Interviewer: The target is acyl-CoA thioesterase from a Bdellovibrionales bacterium: MAQTYTEPYQVFLDDIDYWGVVSHHKWIAIFERLRTKAFAEPFKELLGAGFGLVVAGLTVSYKKPGIFNQKLTVEITPQSVGRASFEVKQVARDEKGEVLVEANVHLVYVDRAGRPVKVPDDARKRFLE

The starting nanobody, numbered sequentially along its chain, is: QVQLQESGGGLVQPGGSLRLSCIASGRISGIYMLGWFRQVPGKERTFVSGIIGINDSTYYVNSVKGRFTISRDRAKNTVYLQMNSLKPEDTAVYYCAARDRDTDTDYWGQGTQVTVSS

A model of the two together, with the target as the first chain:
């Protein structure tokens, strides 16, 4: 099974709305930043020359609120790789390991014109390692 | 549309207790957050406590943790705020609030006065 990439995250004032909880769209941004960090080094060559990963589908489940100054762990776990796509699961957990938010993300590897293209075999192997 | 009706406010001495109630009616199937806010004259309305509808997770502003308890009765469509160890700084108009999943709209009750004074 592929390795989970994990980082600490602390809920900041800019993340919360007037109910004192992390806004639902802020979780999407938090998960996007995590994907960028997780893919930066292992897939550097994959993402050059106009090639990239685009989000083609996203589902999010909000289970518990994130609150100001809360210390979290944010995670990204490879699920599968298709011909031109990746599936990842992203989770935010509190200090007790309880899930606050989870997402399933469908990413498509695209060329400069935005067309789906085959994920190279070495990238496929690295994603699944 | 969602209607919220608060009750249970009043005058109480420091150290005393009150229990606020809020009955929700109308199109309540879309409500995913319920909570309490309070407002002191001349100041903006501020968050007190909330409960997440999907799993009843609760959360509180620091100044009321350990003293206030939010709860709900799903059968009665009622949310409660049990307020213990009340202090003069808890004096405010308390508003019930609900957030609708479908429209991302907040609904508010008319408020109930809580006065903590000797």
């Amino acid at each position: 099974m592929a390795q989970t990439y994990t980082e600490p995250y602390q809920v900041f004032l800019d993340d919360i709305d007037y109910w004192g909880v992390v806004s639902h769209h802020k979780w999407i941004a938090i998960f996007e930043r995590l994907r960028t960090k997780a893919f930066a080094e292992p897939f550097k060559e994959l993402l050059g020359a106009g090639f990239g990963l685009v989000v083609a589908g996203l589902t999010v489940s909000y289970k518990k609120p994130g609150i100001f100054n809360q210390k979290l762990t944010v995670e990204i776990t490879p699920q599968s790789v298709g011909r031109a796509s990746f599936e990842v699961k992203q989770v935010a957990r509190d200090e007790k390991g309880e899930v606050l938010v989870e997402a399933n993300v469908h990413l498509v590897y695209v060329d400069r014109a935005g067309r789906p293209v085959k994920v190279p075999d070495d990238a496929r192997k690295r994603f699944l390692e | 549309q969602v209607q919220l009706q608060e009750s249970g406010g009043g005058l109480v001495q420091p150290g005393g207790s009150l229990r606020l109630s809020c009955i929700a009616s109308g199109r309540i199937s879309g409500i995913y957050m319920l909570g309490w806010f309070r407002q002191v004259p001349g100041k903006e309305r501020t968050f007190v406590s909330g409960i997440i509808g999907i799993n009843d997770s609760t959360y509180y502003v620091n100044s009321v943790k350990g003293r206030f308890t939010i709860s709900r009765d799903r059968a009665k469509n009622t949310v409660y705020l049990q307020m213990n160890s009340l202090k003069p700084e808890d004096t405010a108009v308390y508003y019930c609030a609900a957030r609708d999943r479908d429209t991302d709209t907040d609904y508010w009750g008319q408020g109930t006065q809580v006065t903590v004074s000797s």

Designer: All structures and binding outcomes here are computed predictions, not measurements.

Interviewer: The first trial is I52Y, in the binder's CDR2, where isoleucine rests against target P65. Does it strengthen, weaken or preserve binding?

Designer: Strengthens, by this prediction, so it becomes the parent for further changes. Tyrosine reaches target V21, Y62, K64 and P65, probably because its ring covers more surface. Binder Y32 and I54 also gain contacts.

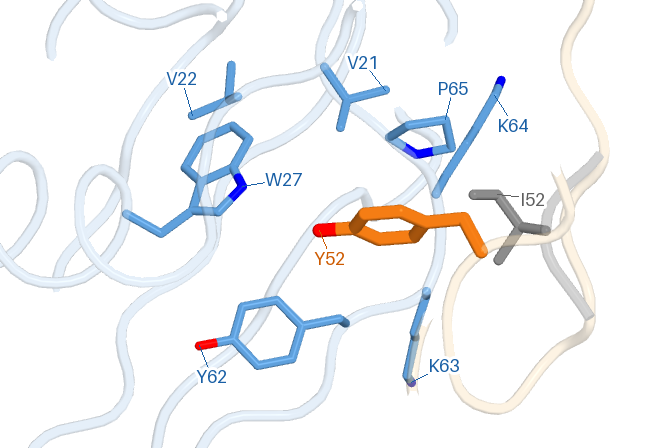
I52Y, with the old side chain gray, the new one orange, and target residues including V21, Y62, K64 and P65 blue. Dashes in these pictures mark polar contacts in a single prediction; the description keeps to bonds found in a majority of the models.

Interviewer: G53S changes the neighbouring glycine, which grazes target Y62. Does it bind less well than the parent?

Designer: Yes, less well in the model, so the parent stays. No reliable pose emerges to explain why.

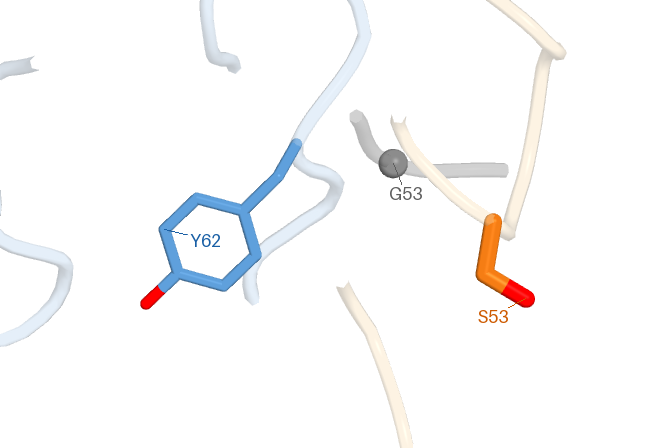
G53S overlaid on the parent's pose, near target Y62.

Interviewer: In M33L/I54V/S57Y/R101E, the methionine touches target W19 and V21, the isoleucine shares a backbone hydrogen bond with Y62, the serine meets K64, and the arginine skims H24 and Y62. A help, a hindrance, or neither?

Designer: A predicted help, and all four carry forward. Binder Y57 covers target K64 and P65, while binder E101 and Y32 hydrogen-bond to target H24. Leucine keeps only target W19. The added contacts may contribute, but no change can be credited alone.

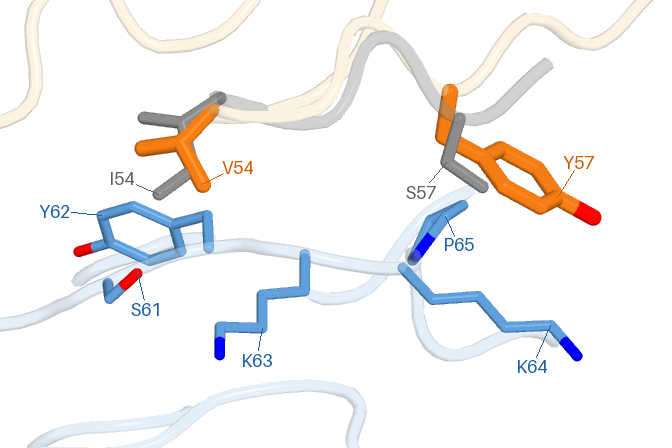
S57Y and I54V beside target S61 through P65.

Interviewer: Y32W/L33F is in CDR1. The tyrosine contacts target H24 and Y62, and the leucine W19. Is this expected to enhance or reduce affinity?

Designer: Expected to reduce it greatly. Tryptophan finds no stable contact, and binder E101 loses its bond to target H24. Although phenylalanine reaches target W19 and V21, the two larger side chains may fit poorly together.

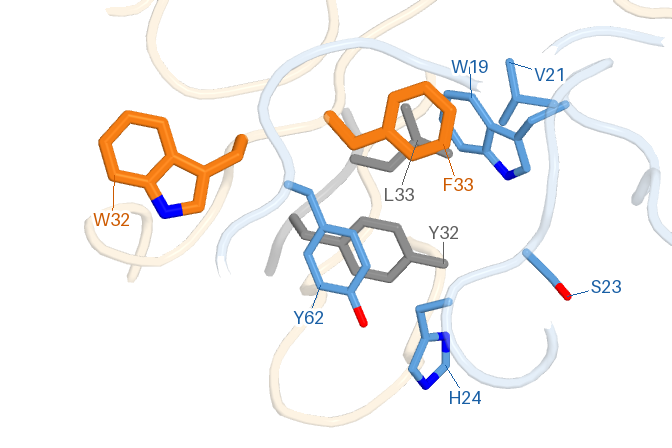
Y32W/L33F with target W19, V21, H24 and Y62.

Interviewer: G53L/A98G changes CDR2 and CDR3 residues that only brush target Y62 and W19, respectively. Does it retain less affinity than the parent?

Designer: No, it is predicted to hold more, and becomes the parent. Neither new residue makes much contact, but binder Y32 gains another hydrogen bond to target H24, and binder N55 bonds to target K63's backbone. Binder V54 and E101 lose backbone bonds. The loops may be settling differently.

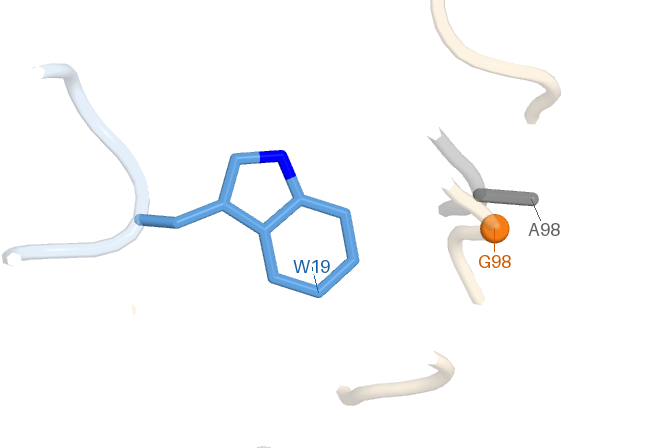
A98G near target W19.

Interviewer: Binder Y52 now lies along target Y62 through P65, with binder N55 holding that backbone bond. Before I order Y52N/N55E, does it hurt binding?

Designer: Yes, predicted binding suffers badly, and the pose is uncertain. Asparagine lacks the ring's surface, and glutamate's side chain cannot donate a hydrogen bond. Either could matter.

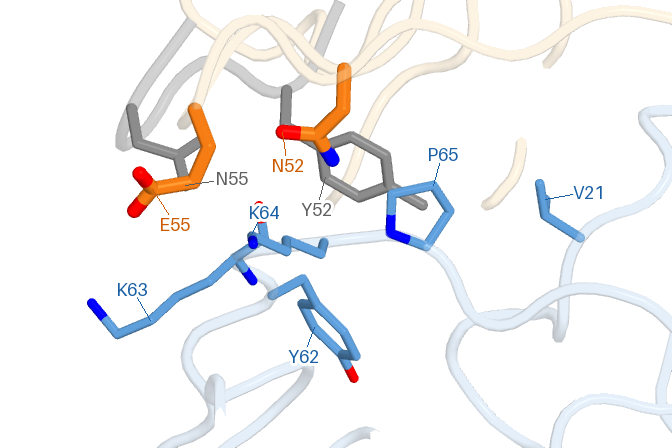
Y52N/N55E with target V21 and Y62 through P65.

Interviewer: Y52W/N55W/A97V changes those same two residues, plus a CDR3 alanine against target W19. What is your best estimate for binding?

Designer: Much weaker, by this estimate, with no dependable pose. All three side chains grow, so crowding is plausible.

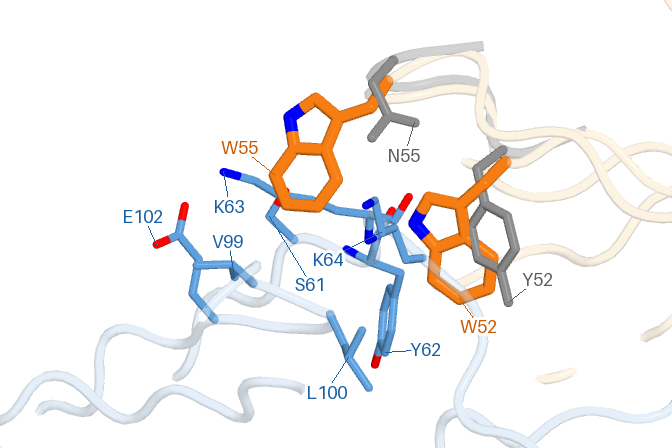
Y52W and N55W overlaid on the parent's pose, near target S61 through K64.

Interviewer: In L34N/Y57I/G98A/T103S, the leucine and glycine graze target W19, the tyrosine covers K64 and P65, and the threonine's backbone bonds to H24. Does this bind less well?

Designer: No, about as well in the model, and the parent stays. Isoleucine keeps target K64 but loses P65. Serine preserves the bond, presumably because it comes from the backbone.

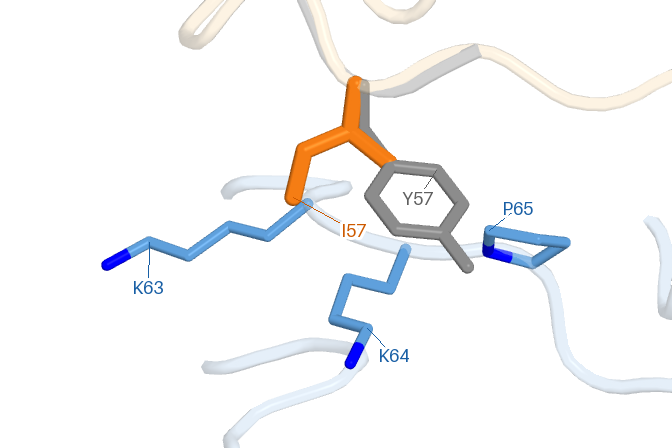
Y57I beside target K63, K64 and P65.

Interviewer: L33F/E101S replaces the leucine on target W19 and a CDR3 glutamate now skimming H24, V60 and Y62. Your verdict?

Designer: A large predicted hindrance. Phenylalanine still meets target W19 and serine touches H24 and Y62, but binder Y59 and T103 lose hydrogen bonds. Both variants carrying F33 fare badly, hinting that its bulk disturbs neighbours, though neither isolates it.

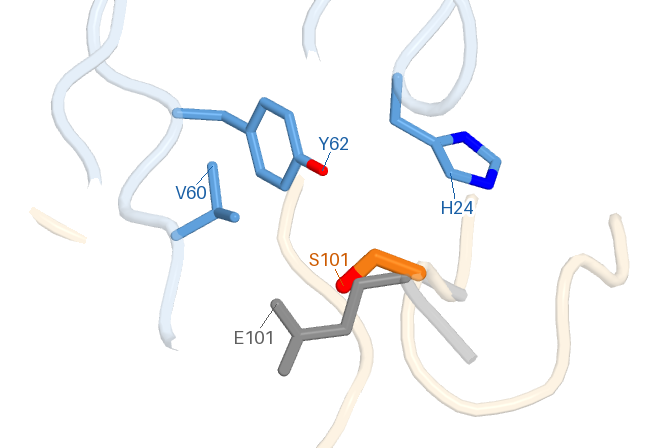
E101S with target H24, V60 and Y62.

Interviewer: Y52E/V54Y/D100Q changes the ring along target Y62 through P65, a valine against K63, and a CDR3 aspartate brushing H24. Enhancing or reducing?

Designer: Expected to be strongly reducing, without a trustworthy pose. Swapping an aromatic surface for a charge may be costly, but the other changes could contribute.

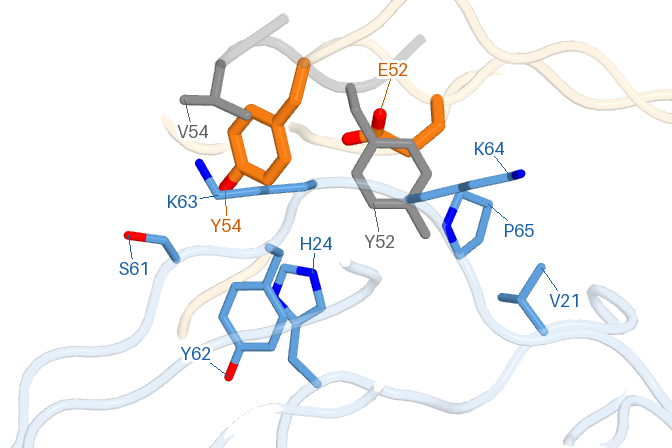
Y52E and V54Y with target V21, H24 and S61 through P65.

Interviewer: I28T/I31T/L34M is all in CDR1. Neither isoleucine has a lasting target contact, and the leucine scarcely reaches W19. Does it retain less affinity?

Designer: No, it holds more in the prediction, and is the new parent. The contacts are essentially unchanged and don't explain the gain.

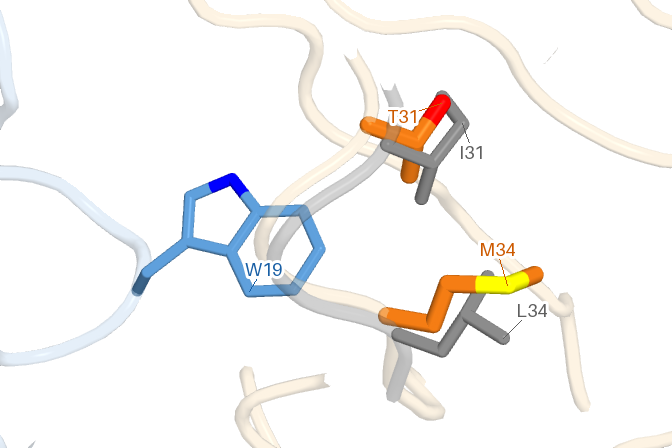
L34M and I31T, with target W19.

Interviewer: Y52I restores the original residue where tyrosine spans target Y62 through P65. Before it goes on the order sheet, does it hurt?

Designer: Yes, modelled binding suffers greatly. Isoleucine touches only target K64, and binder Y32 loses both hydrogen bonds to target H24. The ring seems to support contacts beyond its own.

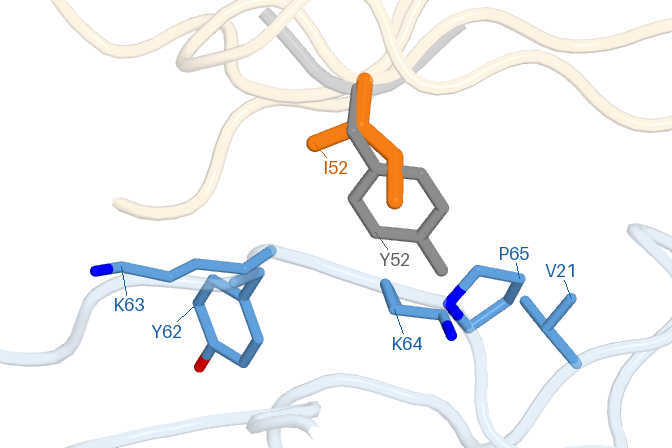
Y52I with target V21 and Y62 through P65.

Interviewer: Does Y52M, replacing that same ring with a flexible chain, strengthen, weaken or preserve binding?

Designer: Weakens it sharply, by this prediction. Methionine keeps target Y62 and P65 but misses both lysines, suggesting that hydrophobicity alone cannot replace tyrosine's shape.

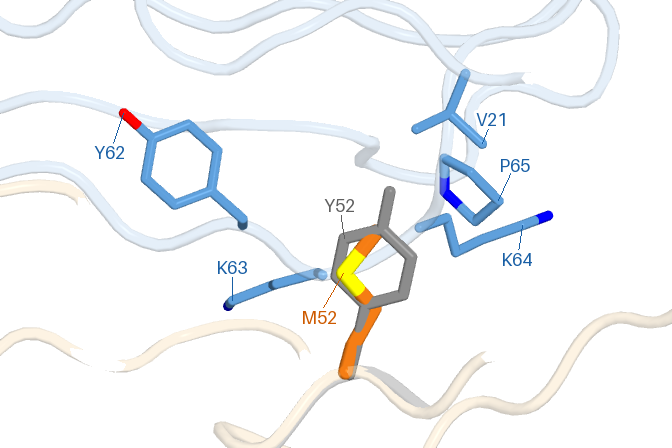
Y52M beside target V21 and Y62 through P65.

Interviewer: In Y32G/L33I/V54I, the tyrosine bonds to target H24 and leans on Y62, the leucine meets W19, and the valine K63. Does it bind less well?

Designer: Yes, far less well in the model. Both isoleucines keep their predecessors' partners, while glycine has no stable contact. Losing the tyrosine is the likeliest cause, though it isn't isolated.

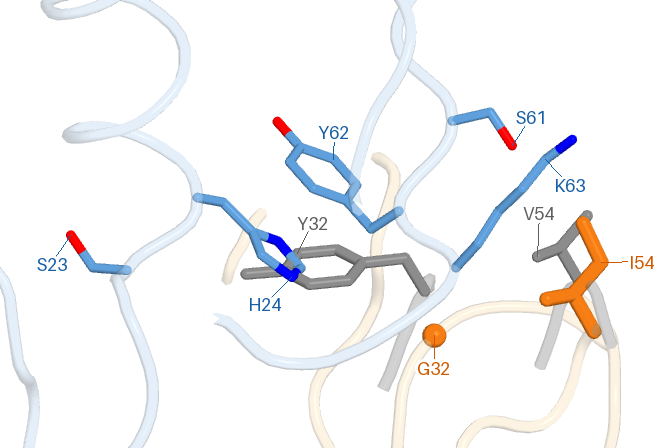
V54I and Y32G with target H24, Y62 and K63.

Interviewer: Y32N/E101D replaces that tyrosine and shortens a glutamate resting on target Y62. Help, hindrance, or neither?

Designer: A major predicted hindrance. Aspartate keeps its contact, and asparagine bonds to target Y62's backbone but leaves H24. It may be too short to bridge the two.

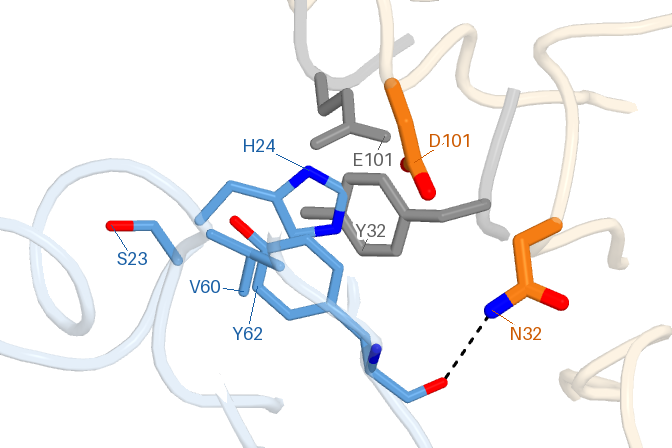
Y32N/E101D with target S23, H24, V60 and Y62.

Interviewer: L33Y/V54S/D106N changes the residues on target W19 and K63, plus a CDR3 aspartate hydrogen-bonded to target Y18 and W19. What is expected for affinity?

Designer: A steep reduction is expected, and no pose is convincing. Extra bulk beside target W19 or loss of a charged hydrogen-bond acceptor could be responsible.

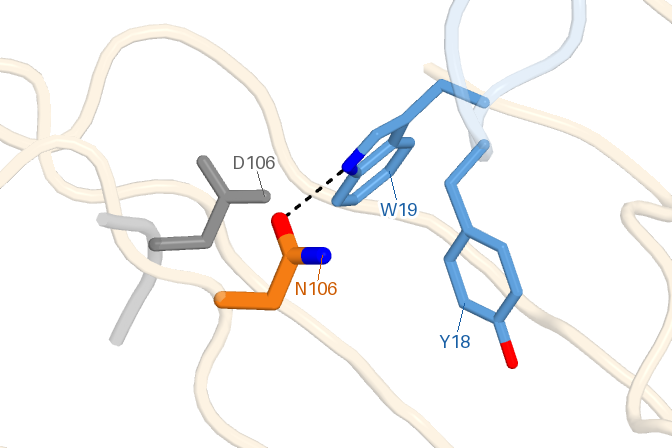
D106N with target Y18 and W19.

Interviewer: In L33V/Y52E/R99T/D104R, the leucine meets target W19 and the tyrosine Y62 through P65. In CDR3, the arginine forms a salt bridge with target D17, and the aspartate grazes H25. Does it retain less affinity?

Designer: Yes, far less by prediction, with no reliable pose. Threonine cannot make that salt bridge and the ring is gone too, so the blame cannot be apportioned.

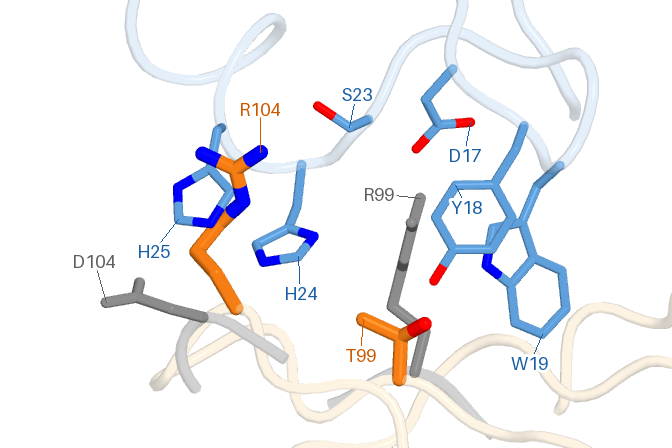
R99T and D104R overlaid on the parent's pose, near target D17, W19, H24 and H25.

Interviewer: Which design is best overall?

Designer: The one carrying I28T/I31T/M33L/L34M/I52Y/G53L/I54V/S57Y/A98G/R101E. It has a confidently modelled interface and is predicted to bind far better than the start: QVQLQESGGGLVQPGGSLRLSCIASGRTSGTYLMGWFRQVPGKERTFVSGIYLVNDYTYYVNSVKGRFTISRDRAKNTVYLQMNSLKPEDTAVYYCAGRDEDTDTDYWGQGTQVTVSS

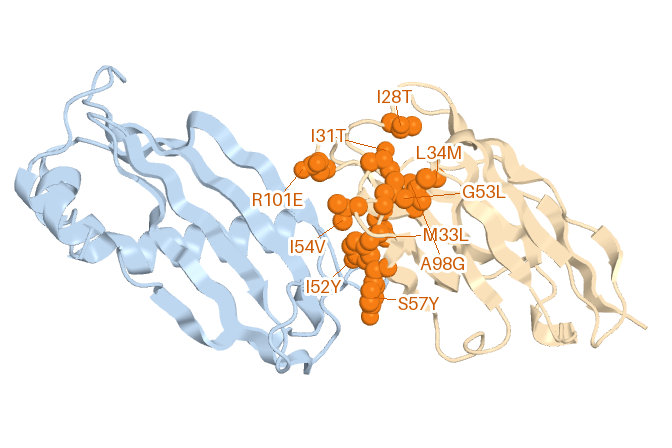
The final complex, with the target pale blue, the binder pale orange, and side chains that differ from the start as orange spheres.

Interviewer: What does this target want from a binder?

Designer: The predictions most clearly favor tyrosine at binder position 52, spread along target Y62 through P65. Nearby, binder N55 bonds to target K63's backbone, while position 57 appears more tolerant. They also favor binder Y32, offering a ring and hydrogen bonds to target H24, and leucine at 33 against target W19, though that evidence comes from combined changes.

Around target Y18 and W19, the modelled interface uses the binder's framework aromatics F37, F47 and W108, along with Y59 and a small A97. Binder D106 supplies hydrogen bonds there, and binder R99 pairs its positive charge with target D17. None of these is tested alone.

The predictions argue against replacing Y52 or Y32, putting an aromatic at 33, or making combined changes that remove the charges at 99 or 106.